Nanobody variants against an archaeal secondary thiamine-phosphate synthase enzyme

The surface covered by this nanobody lay mostly near the amino terminus of its target, an archaeal secondary thiamine-phosphate synthase enzyme. It comprised stretches of beta strand, short loops and one helix, with charged side chains interspersed among aliphatic ones.

Target sequence: MKLKIETSKRIELIDITQEAQEEVRISGIQEGICIISARHTTAGIIINENESGLKEDILNLLERLVPPGAGYKHDRIDNNADAHLKAVLLGTSETLPVVQGKLELGTWQSIFFAEMDGPRQRTVNLTILKIA

Starting nanobody sequence: ELQLVESGGGLVQAGGSLTVSCAASGFTISEFGVGWSRQAPGKERELVAGITARGRTNYADTVKGRFTISRDNAKNTLYLQMNSLKPEDTAMYYCARSRTSTSFSPSMLAYWGQGTQVTVSG

The two are predicted to dock like this:
């Protein structure tokens, strides 16, 4: 199934945990695997704590490691090489067990859609596989 | 340009009924979560009812069984039918759109209308 997300900033983290859990619930699958993937080269999926200071720290770290306009060769074409490189660092998918009809997340784990080149309309795929 | 324009508010007697509507432009109402919030004087804004792109509805406990959310995709318009109104339902009612297709929740709301006043007397 596909989750449509409208992002509002160039770079942001959007907590999609409740949306992902709801799709698992709707699927009726009790035991299985959920694959959560961004269908974009300038966005990622990460799992970490939903705490405002930590979210700022994550984004600030990415900006420090991959500053915009730092002479990247891809900028000769699209002027967004930093977004691609940040997505490479984050990764574009996460895989979680489904146990008792829910995503198996630790107490402090949230699922974030990481926008690196917004604002854009984005798509996240949620693939839920039943364990036979 | 995205706009949400509410209408249909007014004064109604306790126990009465009222329908408010929200005309949407700049997006297709069936592609995102949309819904209603309200804010009474001196109180925090609360979610009242939402409908997802797939048509799943949710309601605040305080309005369940009395309020019905619906949409007309051909008119790109959202409705809230309010029955058995109580003085506690008096509030400014806001139409809102989620940034996602699958939820209508406070953390995902990105666009708001100007609101329409509903006043329940008696």

Residues were numbered sequentially along each chain, without an antibody numbering scheme. Every structure, and every verdict on whether binding rose or fell, was computed rather than measured.

In the starting model, the nanobody's third complementarity-determining region (CDR3) ran along the target strand bearing Leu3, Lys4 and Glu6 and reached Glu19 in the helix. CDR1 met target Lys4, while CDR2 lay against the helix at Glu22 and Ile26. Each step introduced one mutation into the best design so far, called the parent sequence, and was compared with it.

Taken on its own, the first mutation, serine 101 to threonine in CDR3, appeared to disfavor predicted binding. Ser101 had hydrogen bonded to the backbone of target Lys4, partly through its own main chain. The variant could not be placed confidently on the target, so its contacts were unknown. Threonine adds a methyl branch next to the backbone, which may have crowded the closely paired chains.

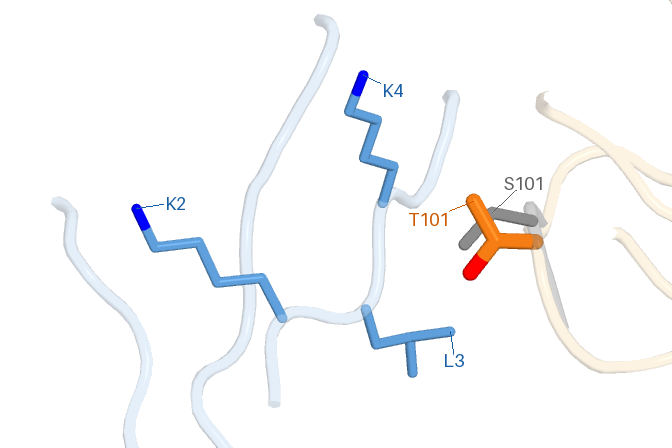
Serine 101 to threonine near target Lys2, Leu3 and Lys4, with the old side chain gray, the new one orange and target residues blue. These views use one predicted model apiece and draw its polar contacts as dashes; only those that persist from model to model count as bonds in the text.

The interface after mutation of arginine 99 to serine, also in CDR3, was predicted to be less stable. Arg99 had paired its backbone with that of target Glu6, rested against Glu6 and Ile14, hydrogen bonded to Ser8 and formed a salt bridge with Glu12. No reliable arrangement emerged for the variant, but serine presumably lacked the reach and charge to replace those side-chain interactions.

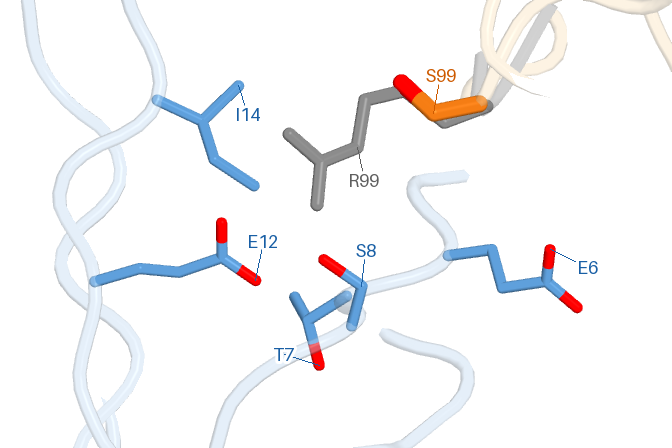
Arginine 99 to serine, overlaid on the parent's pose, with target Glu6, Ser8, Glu12 and Ile14.

When introduced into this binder, serine 101 to leucine impaired modelled binding. The parent's hydrogen bonding to the target Lys4 backbone gave way to an uncertain binding geometry. A bulky, nonpolar side chain was plausibly a poor fit so close to the polar groups of the target's main chain.

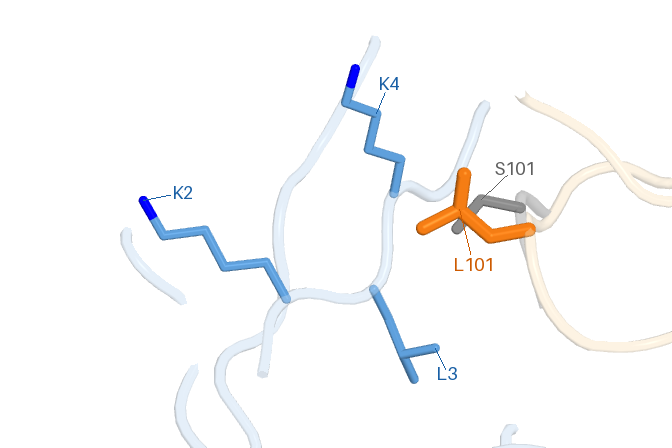
Serine 101 to leucine beside target Lys2, Leu3 and Lys4.

Against the target, the form with phenylalanine 32 mutated to glutamate performed worse than the parent sequence in the calculations. This CDR1 ring had lain against target Lys4, and the variant had no well-defined placement. Although glutamate might seem a natural partner for lysine, the result suggested that this position needed a broad surface to cover the lysine's hydrocarbon stem.

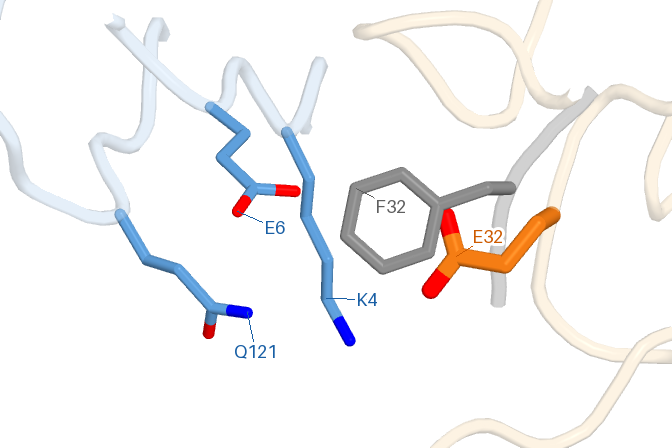
Phenylalanine 32 to glutamate with target Lys4, Glu6 and Gln121.

Mutating glutamate 31 to tyrosine in CDR1 rendered the binder less potent in its predicted binding. Glu31 had formed a salt bridge with target Lys4, which neutral tyrosine cannot reproduce. Loss of that attraction was a reasonable explanation, although the model was too uncertain to show what the ring did instead.

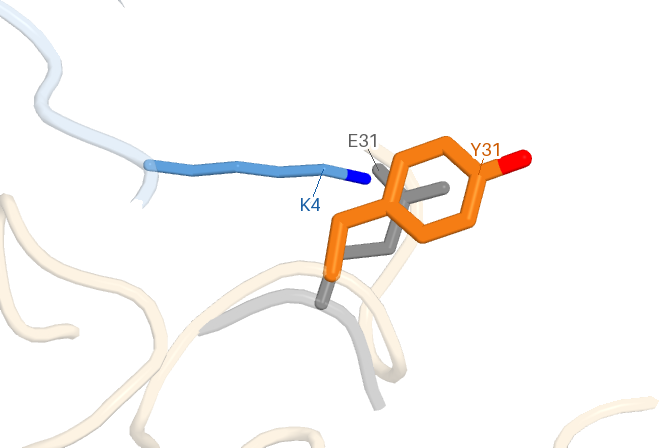
Glutamate 31 to tyrosine beside target Lys4.

By itself, serine 101 to aspartate appeared to favor binding in the model. Asp101 lost serine's main-chain pairing with target Lys4, but still hydrogen bonded to that residue's backbone and now also packed against it. Elsewhere, the salt bridge from binder Glu31 to Lys4 disappeared. A short, negatively charged side chain may have suited the surroundings of the lysine well enough to outweigh these losses. Asp101 was carried forward in the parent sequence.

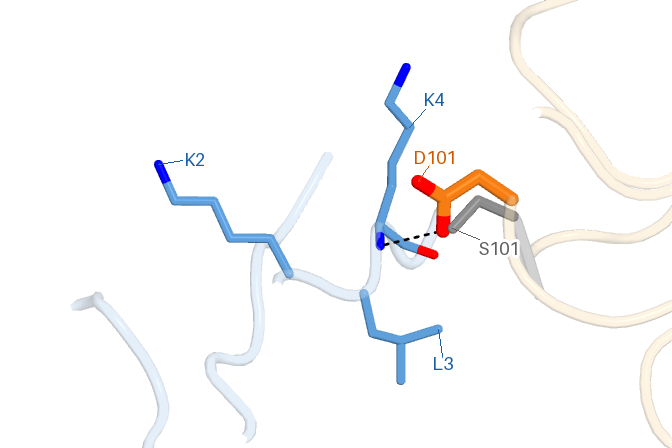
Serine 101 to aspartate with target Lys2, Leu3 and Lys4.

After the next step, arginine 56 to glycine in CDR2, the computed interface was plausibly less stable. In the parent sequence Arg56 had leaned on Ile26 of the target helix, whereas glycine made no persistent contact. The long stem of arginine can serve as a nonpolar packing surface, and removing it probably uncovered the isoleucine and may also have loosened the loop.

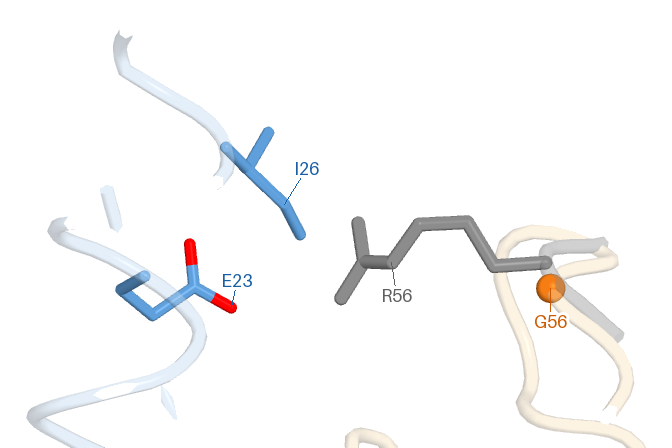
Arginine 56 to glycine near target Glu23 and Ile26.

Introducing alanine 110 to leucine in CDR3 improved predicted binding. Alanine had made no lasting contact, while leucine reached target Glu6 and packed against it. Binder Arg99 lost its hydrogen bond to target Ser8, but the added packing apparently more than compensated; even a charged residue offers methylene groups that a nonpolar neighbor can cover. Leu110 joined Asp101 in the parent sequence.

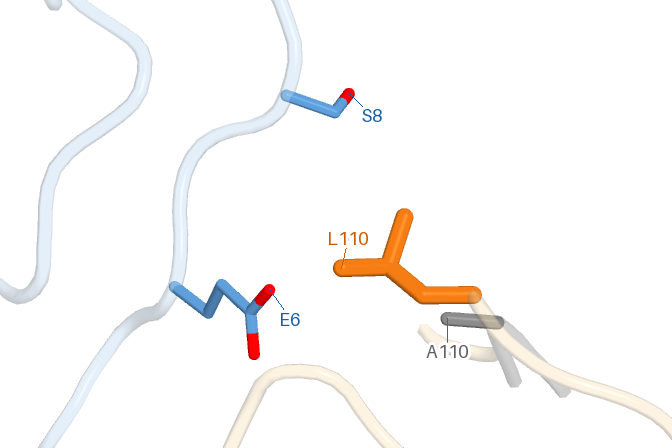
Alanine 110 to leucine with target Glu6 and Ser8.

The aspartate 101 to leucine form was predicted to perform far worse than the parent sequence. Aspartate had supplied packing and a hydrogen bond to the backbone at target Lys4, and without it no dependable complex was obtained. This agreed with the earlier leucine result and strengthened the inference that the position preferred a compact, polar residue.

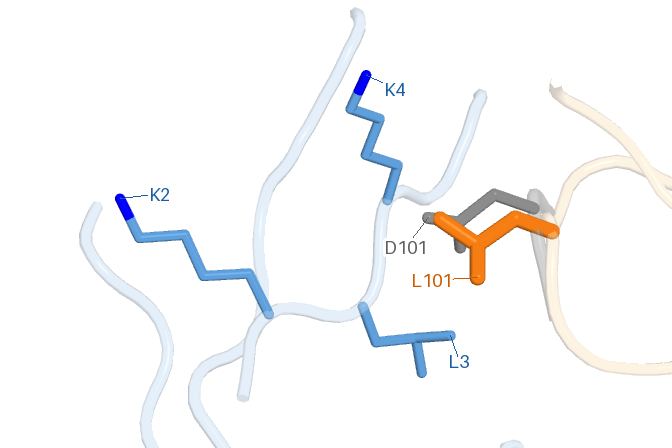
Aspartate 101 to leucine beside target Lys2, Leu3 and Lys4.

Arginine 54 to lysine, in CDR2, made the binder far less potent by computational estimate. Arg54 had formed a salt bridge with Glu23 of the target helix, but lysine held no consistent contact despite its equal charge. The salt bridge from binder Arg56 to target Glu22 also vanished, as did the packing of binder Arg99 and Leu110 against target Glu6. In exchange, Arg99 regained its hydrogen bond to target Ser8, and binder Ser105 packed against target Gln18 and hydrogen bonded to Glu19. Such scattered changes suggested that arginine's longer reach and broad guanidinium group helped set the orientation of the whole nanobody.

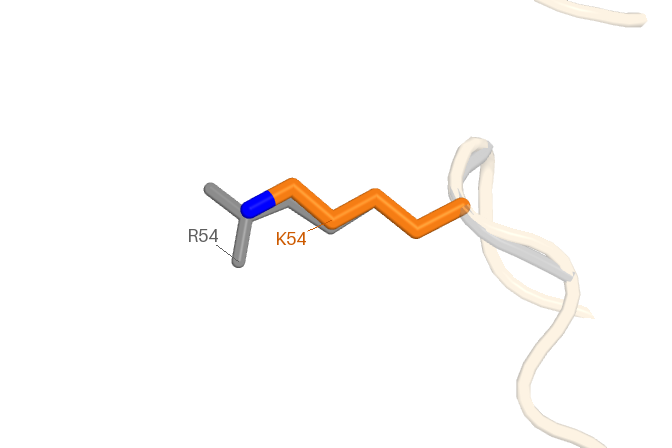
Arginine 54 to lysine, with the parent overlaid on the variant's pose and no target residue near enough to be drawn.

Considered alone, arginine 99 to asparagine appeared to disfavor predicted binding strongly. The parent's arginine had bonded to the backbone of target Glu6, lain across Glu6 and Ile14, and paired with Glu12. The variant's position on the target was unresolved. Asparagine can form hydrogen bonds, but it is neutral and was probably too short to span this site.

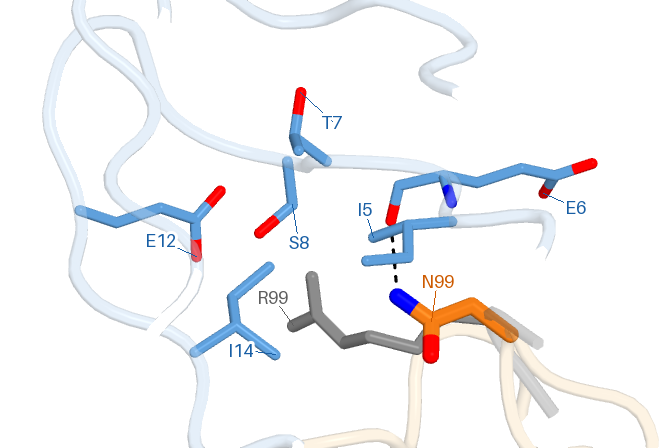
Arginine 99 to asparagine with target Glu6, Ser8, Glu12 and Ile14.

The modelled interface after serine 105 to arginine in CDR3 was plausibly more stable. Serine had only grazed target Glu19. Arginine formed a salt bridge with it, lay against Gln18 and hydrogen bonded to the backbone of Asp15. A long, positive side chain seemed well matched to this acidic region at the start of the helix, and Arg105 was kept in the parent sequence.

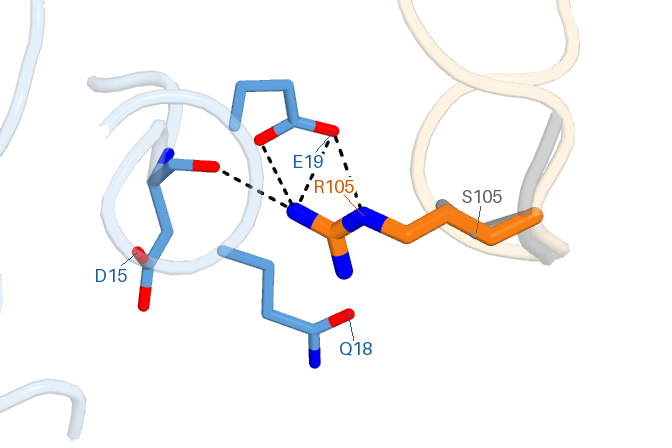
Serine 105 to arginine with target Asp15, Gln18 and Glu19.

Placed in this binder, arginine 99 to leucine greatly impaired computed binding. Arginine's contacts with target Glu6, Glu12 and Ile14 were replaced by no trustworthy arrangement. Leucine could in principle have packed against the isoleucine, but offered nothing to the charge of Glu12. Together with serine and asparagine, it implied that neither polarity nor nonpolar bulk alone was sufficient here.

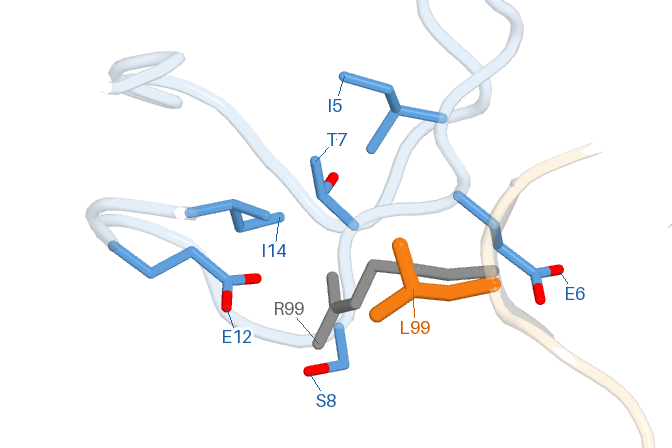
Arginine 99 to leucine near target Glu6, Glu12 and Ile14.

Against the target, the phenylalanine 32 to tryptophan form performed better than the parent sequence in the predictions. By this stage Phe32 only brushed target Gln121, whereas tryptophan packed against Lys4, Glu6 and Gln121. Neighboring binder Glu31 also gained a backbone hydrogen bond to target Lys4. The larger ring likely filled space that phenylalanine left open, consistent with the poorer showing of glutamate. Trp32 entered the parent sequence.

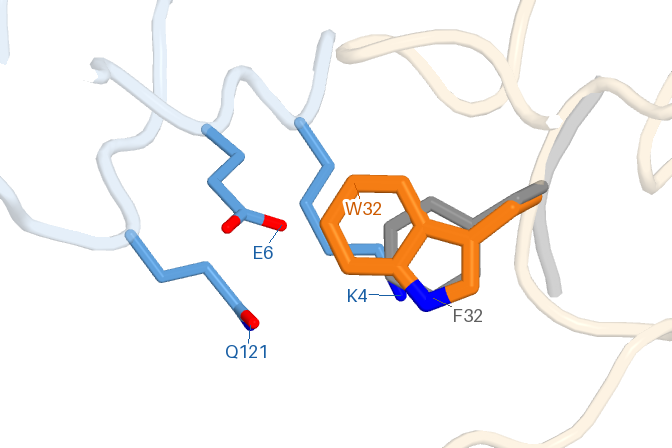
Phenylalanine 32 to tryptophan with target Lys4, Glu6 and Gln121.

Aspartate 101 to methionine left the binder less potent in its expected binding. In place of aspartate's hydrogen bond and packing at target Lys4, methionine made only glancing contact with Met1, Lys2 and Lys4. Binder Glu31 lost its backbone hydrogen bond to Lys4, and Trp32 no longer rested on target Glu6. The longer, nonpolar side chain thus seemed to disturb CDR1 as well as its own site, and aspartate was retained.

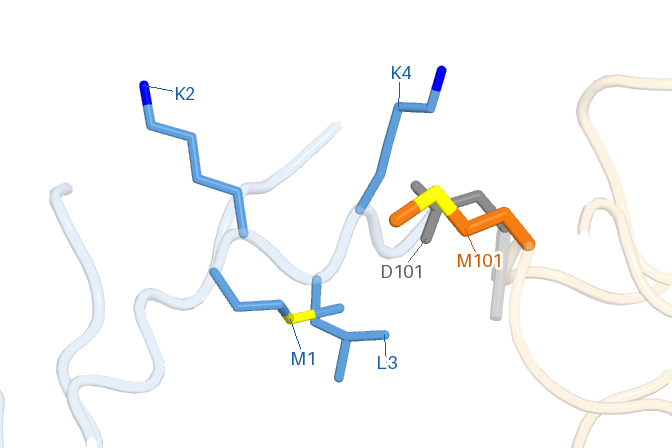
Aspartate 101 to methionine with target Met1, Lys2, Leu3 and Lys4.

The best design overall combined serine 101 to aspartate, alanine 110 to leucine, serine 105 to arginine and phenylalanine 32 to tryptophan. It ranked far above the starting nanobody in predicted binding, and its interface was modelled with confidence.

Final nanobody sequence: ELQLVESGGGLVQAGGSLTVSCAASGFTISEWGVGWSRQAPGKERELVAGITARGRTNYADTVKGRFTISRDNAKNTLYLQMNSLKPEDTAMYYCARSRTDTSFRPSMLLYWGQGTQVTVSG

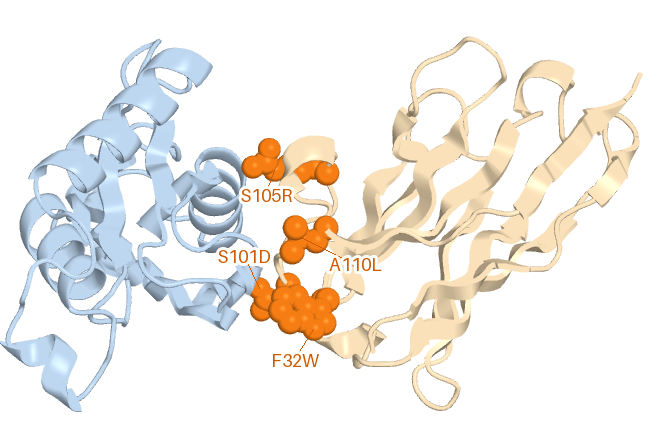
The whole final complex, with the target pale blue, the binder pale orange and side chains that differ from the start as orange spheres.

The predictions favored a binder whose CDR3 hydrogen bonded to the target backbone at Lys4 and Glu6, with arginine at position 99 reaching across to target Glu12 and a short, acidic aspartate at 101. Around that strand they favored a large aromatic ring at binder position 32, leucine at 110 and glutamate at 31, whose salt bridge with target Lys4 was present again in the final model. Along the acidic helix they favored binder arginines at 54, 56 and 105, paired with target Glu23, Glu22 and Glu19 respectively, although Arg56 also sat near the like charge of target Arg25. Binder Arg97, Thr100, Thr102, Ser103, Met108 and Tyr111 contributed contacts too, but were never varied, so their preferences remained untested.

The changes to avoid, according to the predictions, were shortening or neutralizing the arginines at 54, 56 and 99, even to lysine at 54; placing threonine or a larger nonpolar residue at 101; and trading the acid at 31 for a ring or the ring at 32 for an acid.